Mutating a helical minibinder against a dehydrogenase surface

The site posed a problem of mixed chemistry: its phenylalanine and isoleucine side chains lay among arginines and other polar groups, so a binder covering the nonpolar surface also had to accommodate its charged neighbours. The target was a D-isomer specific 2-hydroxyacid dehydrogenase NAD-binding domain-containing protein from Actinomycetes, and the binder was a miniprotein of 69 residues. Every structure and effect reported here came from a model's prediction of the interface, and none was measured.

Target sequence: MRCIFAPSLPRSGSVPSAAPFAVRSELEGSTVGIVGYGAIGSRVARILRGFGAHVLVADPFVRPDDVSPAEVTDLADLMRRSTFVTVHARATPQTEGLISRQMIDLMPAGGVLVNCARGSLVDYDAVCDALDAGRLFGAAFDVFPVEPIPANSRLLTTPNIVMTPHLAGASKQTAFNAASIVASEVARFLQGQPLAHCANPDVIARLH

Starting binder: MEILFEILKLLAPFFGYPISDEDIREMIDIYEKYGNSPETEREFRKRFGDKFSDKFLKSVIYILDAFFN

Predicted structure:
């Protein structure tokens, strides 16, 4: 049995590759992209500003004044500039495949992608390709394009994919709880600490 | 409420500060009274300015805003 999704992970004070973290504080100057500024996304943004991250927001229905102190930008610019991207967009026919191969290919080397919204939003094959190539450092998913995950899915064998706890929430308190989990994992990652919320390593191990 | 205490206890070490439950409760009480406003910033500075930096106190306000709004 391999511990292939457990990042026993190069957390020894170095951040993955292309970002120049060695020249500034681990948290200050780190850029986090929030795709979708709803109940959870808006709270993730505000918590991460508290941890000193530079926060970008891509949501076609928000104005700059709505996301202050975060910065509004378009999706491509967000993907290009963010070392950590977390998806909180609504699933609609218009957002199917929103995080496309083209968008994933824009991410900085060593970036991390999190999707706890809906499986239809992300091209998971493109994520697996980027992880296999070493372009992305890792990915975390609560949702998948097909559930239960087929036994032959690349998602079960691609390295550095972890499962996150379920982050659903409609109330302010439930949304705050979900946002806190996401934000705390981002903060730990940016400090080079191990991820604290791995929901189901045993499930992944059993699928062989 | 429990998770709010947890996230603030995670925040304080990032800035190099110990923080007590009493500190957190007082910060919450001030925020409940004045909201996300200049009055909260002034009260935080008055009560905590000798103990915590202005940068940390502003960070606490971001998190309380996420919790209450």
């Amino acid at each position: 049995m391999r511990c292939i999704f457990a990042p026993s992970l190069p957390r020894s004070g170095s951040v993955p590759s292309a970002a120049p973290f060695a020249v500034r504080s681990e948290l200050e100057g780190s850029t986090v992209g929030i795709v979708g500024y709803g109940a959870i996304g808006s709270r993730v943004a505000r918590i991460l500003r508290g941890f000193g991250a530079h926060v970008l927001v891509a949501d076609p229905f928000v104005r700059p004044d709505d996301v202050s102190p975060a910065e509004v930008t378009d999706l491509a610019d967000l993907m290009r500039r963010s070392t950590f991207v977390t998806v909180h967009a609504r699933a609609t026919p218009q957002t199917e495949g929103l995080i496309s191969r083209q968008m994933i290919d824009l991410m900085p080397a060593g970036g991390v992608l999190v999707n706890c919204a809906r499986g239809s939003l992300v091209d998971y094959d493109a994520v697996c390709d980027a992880l296999d190539a070493g372009r992305l450092f890792g990915a975390a998913f609560d949702v998948f394009p097909v559930e239960p995950i087929p036994a032959n899915s690349r998602l079960l064998t691609t390295p550095n994919i972890v499962m996150t706890p379920h982050l659903a929430g409609a109330s302010k308190q439930t949304a705050f709880n979900a946002a806190s989990i996401v934000a705390s994992e981002v903060a730990r990652f940016l400090q080079g600490q191990p991820l604290a919320h791995c929901a189901n390593p045993d499930v992944i191990a059993r699928l062989h | 409420m429990e998770i709010l205490f947890e996230i603030l206890k995670l925040l304080a070490p990032f800035f190099g500060y110990p923080i007590s439950d009493e500190d957190i409760r007082e910060m919450i009480d001030i925020y409940e009274k004045y909201g996300n406003s200049p009055e909260t910033e002034r009260e935080f500075r008055k009560r905590f300015g000798d103990k915590f930096s202005d940068k940390f106190l502003k960070s606490v306000i971001y998190i309380l805003d996420a919790f209450f709004n």

The binder faced the target with helices 1 and 4. Each round mutated the best binder so far, called the parent.

Round 1 made Pro13Asn in helix 1, where the proline had no steady contact with the target. The variant came out ahead in the prediction and became the parent. Asn13 only grazed the target's Gln193, which explained little. Proline lacks the backbone NH that a helix uses for hydrogen bonding, so its removal may have steadied helix 1.

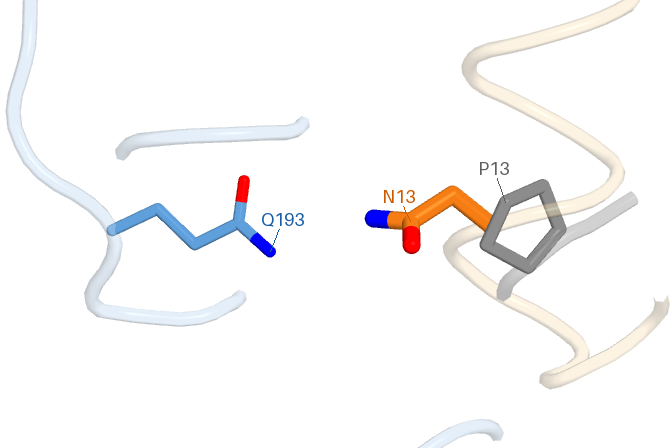
Pro13Asn beside target Gln193, with the old side chain in gray, the new one in orange and the target in blue. Throughout, dashed lines are the polar contacts of just the one model drawn; the description keeps to bonds found in a majority of the models.

Round 2 tried Ser59Arg in helix 4. The serine lay against target Gly50 and hydrogen-bonded to its backbone. Predicted affinity was far lower, and Ser59 stayed. The arginine kept both interactions and added a salt bridge to target Glu26, but the binder's Ile63 lost target Ile47, and its Ala66 stopped packing against target Arg43. The long side chain probably disturbed the seating of the helix.

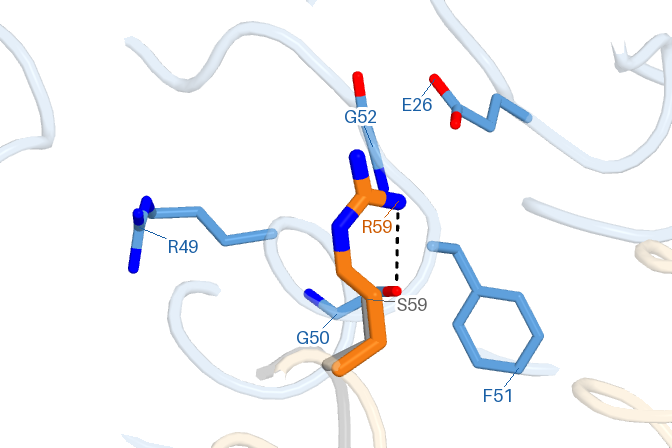
Ser59Arg with target Glu26, Arg49, Gly50 and Phe51.

Round 3 combined Ala66Gly + Phe67Met in helix 4. Ala66 nestled among target Arg43, Arg46, Ile47 and Phe176, with a backbone hydrogen bond to Arg43, while Phe67 rested on target Gln173 and Phe176. The pair was much less likely to bind, by the model, and was dropped. No reliable placement of the binder emerged, and this round alone could not divide the blame.

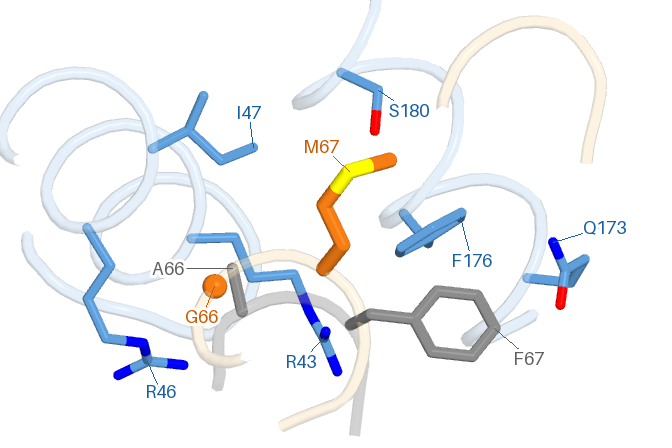
Ala66Gly + Phe67Met with target Arg43, Arg46, Ile47, Gln173 and Phe176.

Round 4 took Ala66Gly alone, removing the methyl group that sat among target Arg43, Arg46, Ile47 and Phe176. It fell far behind the parent in the prediction. Glycine retained only the backbone hydrogen bond to Arg43, and the binder shifted, gaining some contacts but losing those from its Leu4 to target Phe176 and its Ile7 to target Ile47. The methyl seemed to locate the helix on the target, and glycine's flexibility may have added to the cost.

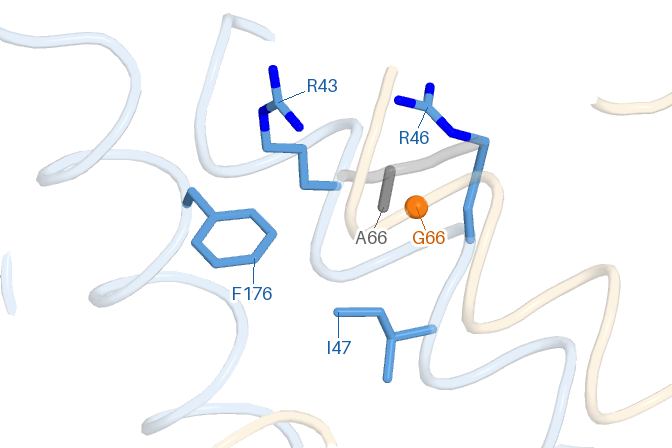
Ala66Gly among target Arg43, Arg46, Ile47 and Phe176.

Round 5 took Phe67Met alone, replacing the ring that met target Gln173 and Phe176. Predicted affinity was much lower, and the model could not settle on a bound arrangement. Either half of round 3 was therefore damaging by itself. Methionine is also hydrophobic, which suggested that the position needed the size or flat shape of the ring.

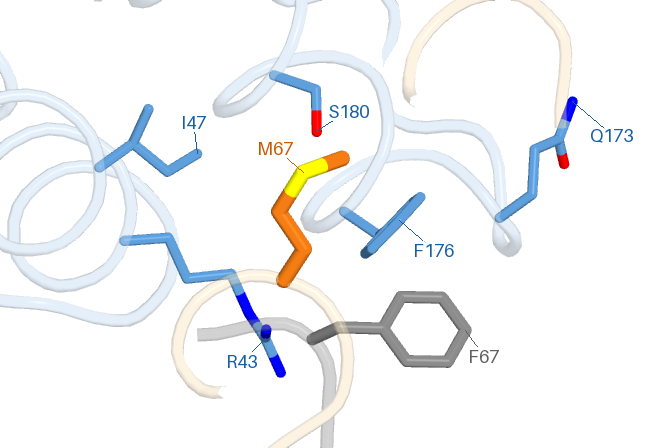
Phe67Met with target Arg43, Ile47, Gln173 and Phe176.

In round 6, Tyr62Ile replaced a helix 4 ring that lay over target Arg49 and Gly50. The variant was less likely to bind, by the model, and the tyrosine was kept. Ile62 touched target Arg46 and Gly50, while the binder's Asp65 lost its backbone hydrogen bond to Arg46 and its Ala66 lost packing with target Arg43 and Ile47. A branched side chain may have fitted this stretch less well than a flat one.

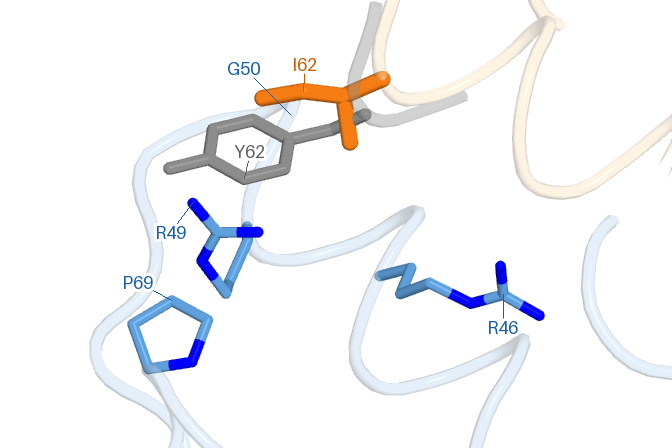
Tyr62Ile with target Arg46, Arg49, Gly50 and Pro69.

Round 7 made Leu10Ser in helix 1, where the leucine contacted target Phe51, Ser184 and Arg188. The prediction put it far behind the parent. Serine made only a glancing contact with Phe51, and was presumably too short and polar to cover the same surface.

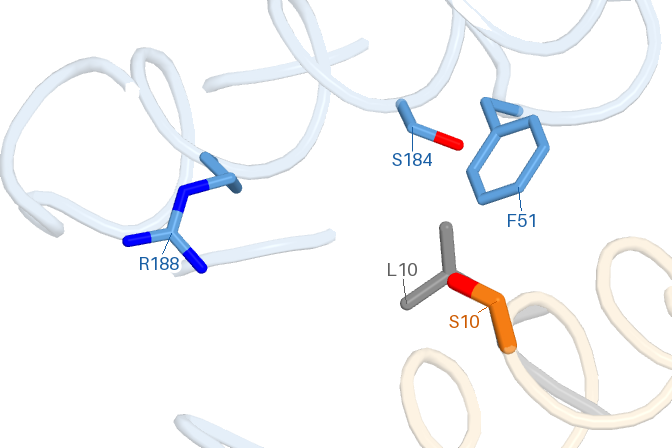
Leu10Ser with target Phe51, Ser184 and Arg188.

Round 8 paired Ser59Arg + Ala66Gly, changing the serine on target Gly50 and the alanine among target Arg43, Arg46, Ile47 and Phe176. Predicted affinity was far lower, so the parent stood. The binder shifted, with Arg59 touching Gly50 without a hydrogen bond and Gly66 holding only its backbone bond to Arg43. Each mutation had been costly alone, and neither rescued the other.

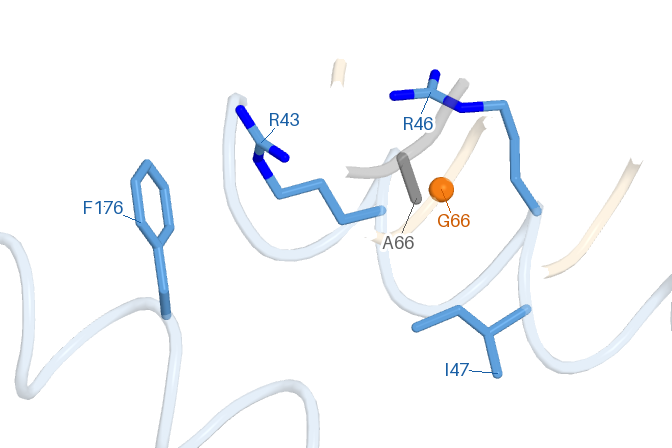
The Ala66Gly mutation of this pair, with target Arg43, Arg46, Ile47 and Phe176.

Round 9 introduced Ser37Met in a binder loop, at a residue with no lasting target contact. The variant came out about level in the prediction and was not carried forward. Methionine did not engage the target either, which probably explained the lack of effect.

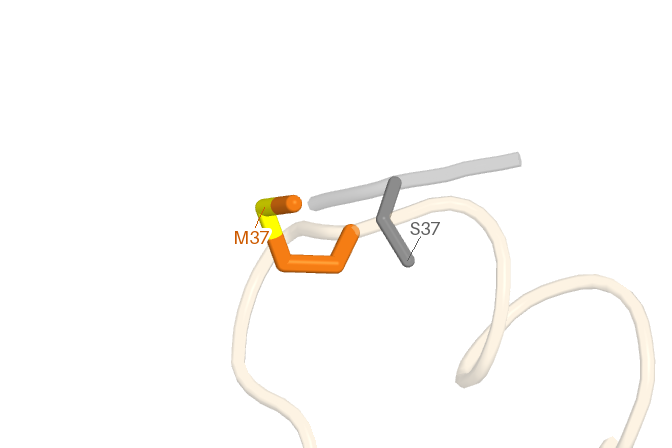
Ser37Met, with no target residue near enough to be drawn.

Round 10 tested Leu11Gln, at a helix 1 leucine that leaned on target Phe51. By the model, this design was much less likely to bind, and Leu11 remained. There was no dependable complex to inspect, but placing a polar amide against an aromatic patch plausibly cost hydration without supplying a hydrogen-bond partner.

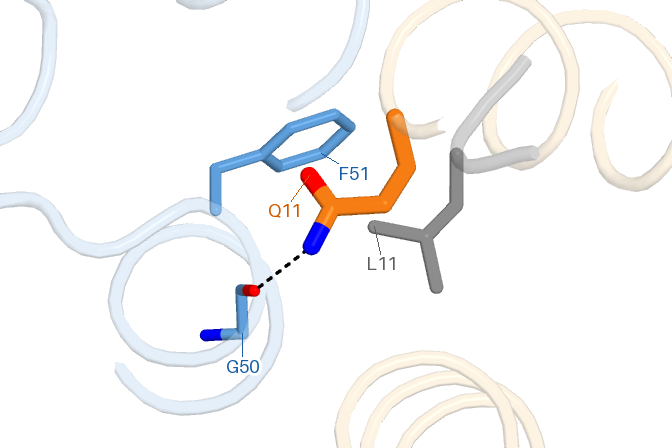
Leu11Gln beside target Gly50 and Phe51.

Round 11 made Ile7Leu in helix 1. In the parent, the isoleucine touched target Ile47, Phe51 and Ser180. Predicted affinity was higher, and Leu7 joined Asn13 in the new parent. Leucine kept Ile47 and Phe51 and reached target Phe176 in place of Ser180. The two side chains are the same size, so the gain likely came from the position of the branch, perhaps helped by leucine's greater preference for helices.

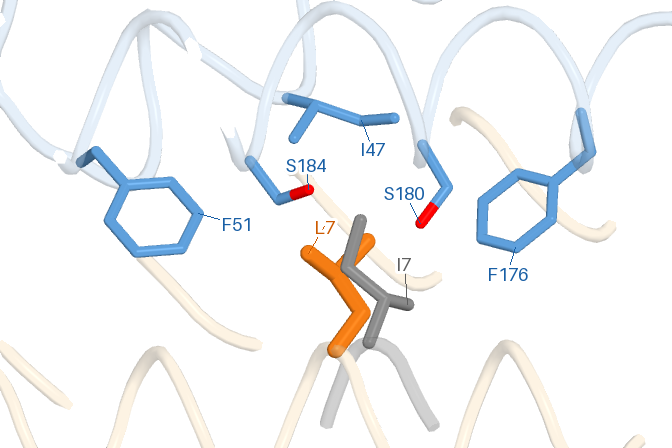
Ile7Leu with target Ile47, Phe51, Phe176, Ser180 and Ser184.

In round 12, Phe68Tyr altered a helix 4 residue that only brushed target Lys172. Predicted affinity was essentially unchanged, and the parent kept Phe68. The tyrosine brushed Lys172 just as lightly, so its hydroxyl apparently found little to do.

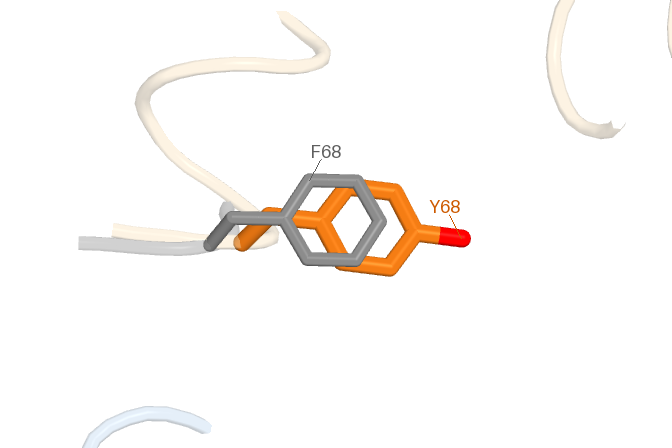
Phe68Tyr, with no target residue within drawing distance.

Round 13 applied Phe67Met to the parent carrying Leu7, in which the ring still lay on target Gln173 and Phe176. It came out far behind in the prediction and was discarded. As in round 5, the binder could not be placed with confidence, so Leu7 evidently did not make up for the missing ring.

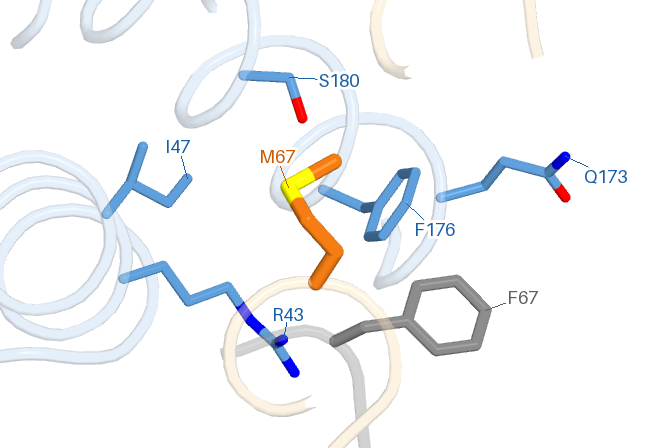
Phe67Met near target Ile47, Gln173, Phe176 and Ser180.

Round 14 combined Ile3Met + Leu4Trp near the start of helix 1. Both original residues touched target Phe176, and Ile3 also touched target Asn177. The model rated the pair far less likely to bind, and neither was kept. The new side chains had the same partners as the old, while the binder's Leu7 gained target Ser180 and its Ala66 lost target Arg46. These small changes did not explain so large a drop. Crowding by tryptophan was possible, but neither mutation was tested alone.

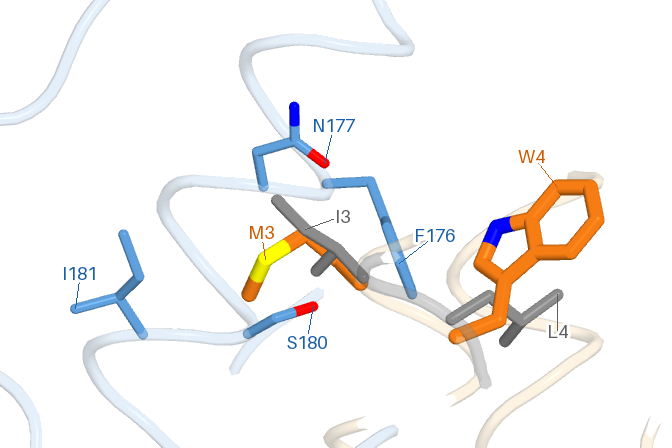
Ile3Met + Leu4Trp with target Phe176, Asn177, Ser180 and Ile181.

Round 15 made Ile3Glu + Phe14Gln, at opposite ends of helix 1. Ile3 contacted target Phe176 and Asn177, and Phe14 lay against target Leu27, Phe51, Ala187 and Gln191. The pair came out ahead in the prediction, and both entered the parent. Glu3 kept only Asn177, while Gln14 rested on Gln191 and hydrogen-bonded to it and to the backbone of Phe51. The binder's Leu7 also gained target Ser180 and Ser184, and its Ile63 gained target Phe51. The new hydrogen bonds offered a plausible reason, although the gain could not be assigned to either mutation separately.

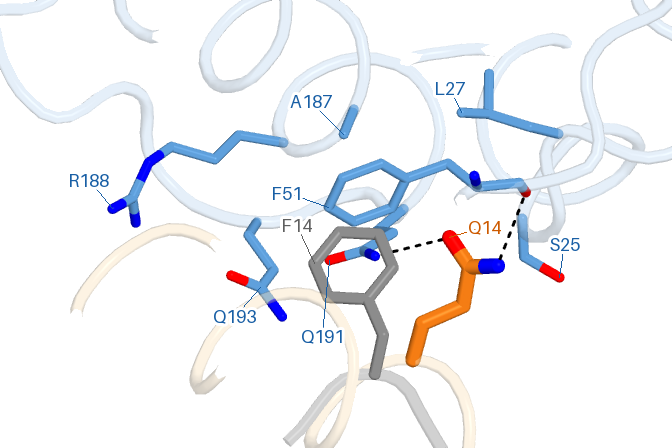
The Phe14Gln mutation of this pair, with target Leu27, Phe51, Ala187 and Gln191.

Round 16 tried Phe67Lys, at the ring in contact with target Gln173 and Phe176. Predicted affinity was much lower, and Phe67 stayed. The model found no convincing way to dock the variant. Like methionine, lysine offered a flexible chain in place of a ring, and its charge may have been a further burden beside Phe176.

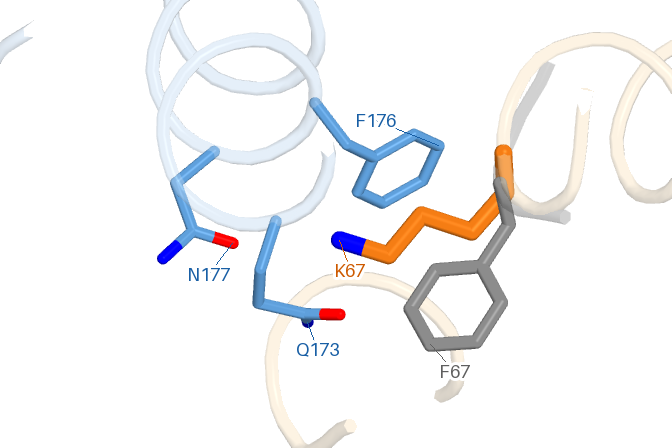
Phe67Lys laid onto the parent's pose, with target Gln173, Phe176 and Asn177.

Round 17 joined Glu3Met + Ala66Ile. Glu3 touched target Asn177, and Ala66 sat against target Arg43, Ile47 and Phe176, with its backbone hydrogen bond to Arg43. The variant finished far behind in the prediction and was set aside. Met3 moved to target Ser180 and Ile181, and Ile66 met target Arg46, Ile47 and Phe176 but lost Arg43. The binder's Ser59 also came away from target Gly50. Isoleucine may have been too bulky to let helix 4 lie close, though a contribution from Met3 could not be excluded.

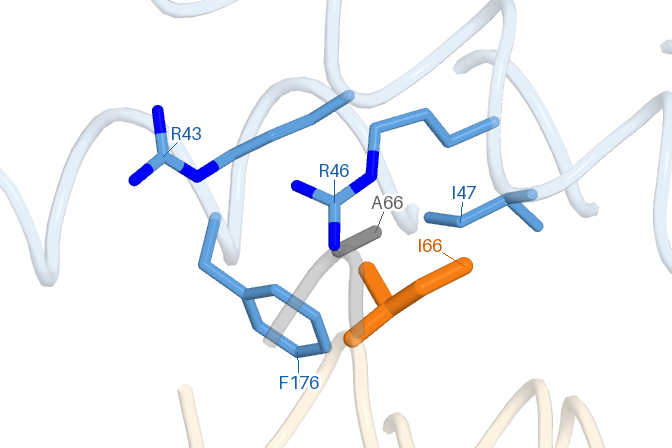
The Ala66Ile mutation of this pair, with target Arg43, Arg46, Ile47 and Phe176.

Round 18 made Leu7Ala, at a leucine that now touched target Ile47, Phe51, Phe176, Ser180 and Ser184. The variant was much less likely to bind, by the model, and the parent was retained. Its position on the target was uncertain. A methyl group was presumably too short to span the surface that isoleucine and leucine had reached.

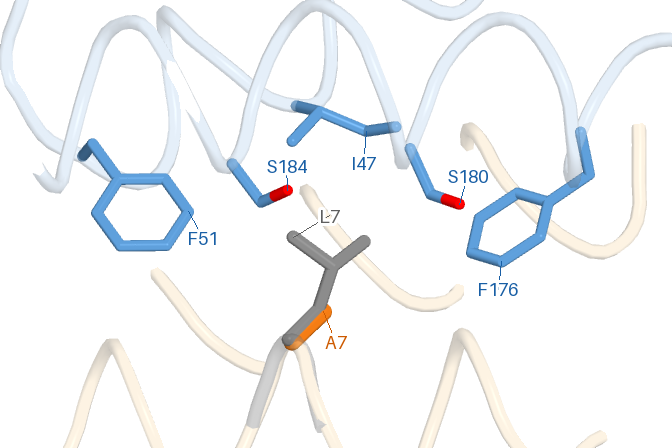
Leu7Ala laid onto the parent's pose, with target Ile47, Phe51, Phe176, Ser180 and Ser184.

The best design was the one from round 15, carrying Ile3Glu + Ile7Leu + Pro13Asn + Phe14Gln. Its predicted affinity was far higher than that of the starting binder, and its interface was modelled with confidence.

Final binder: MEELFELLKLLANQFGYPISDEDIREMIDIYEKYGNSPETEREFRKRFGDKFSDKFLKSVIYILDAFFN

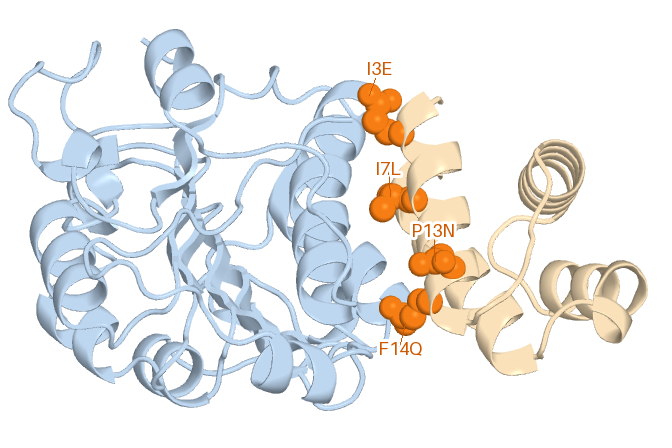
The final complex, with the target in pale blue, the binder in pale orange and the side chains that differ from the start as orange spheres.

The predictions favored a binder that covered target Ile47, Phe51 and Phe176 with closely fitted nonpolar side chains. On the binder, that meant leucine at 7, 10 and 11, alanine at 66 and phenylalanine at 67. Shape appeared to count alongside hydrophobicity, since leucine outdid isoleucine at 7 and methionine could not replace the ring at 67. Over target Gly50, the model preferred the binder's small Ser59 to arginine and its flat Tyr62 to isoleucine.

Around that core, the favored binder was polar, with Glu3 and a hydrogen-bonding Gln14 supported as a pair, and asparagine in place of proline at 13. Salt bridges from its Lys55 to target Glu28 and its Asp65 to target Arg46 were present but never tested directly, and the single substitutions at 37 and 68 made little difference. The predictions argued against shrinking the core side chains or making them polar and, less certainly because those mutations came in pairs, against adding bulk at binder positions 4 and 66.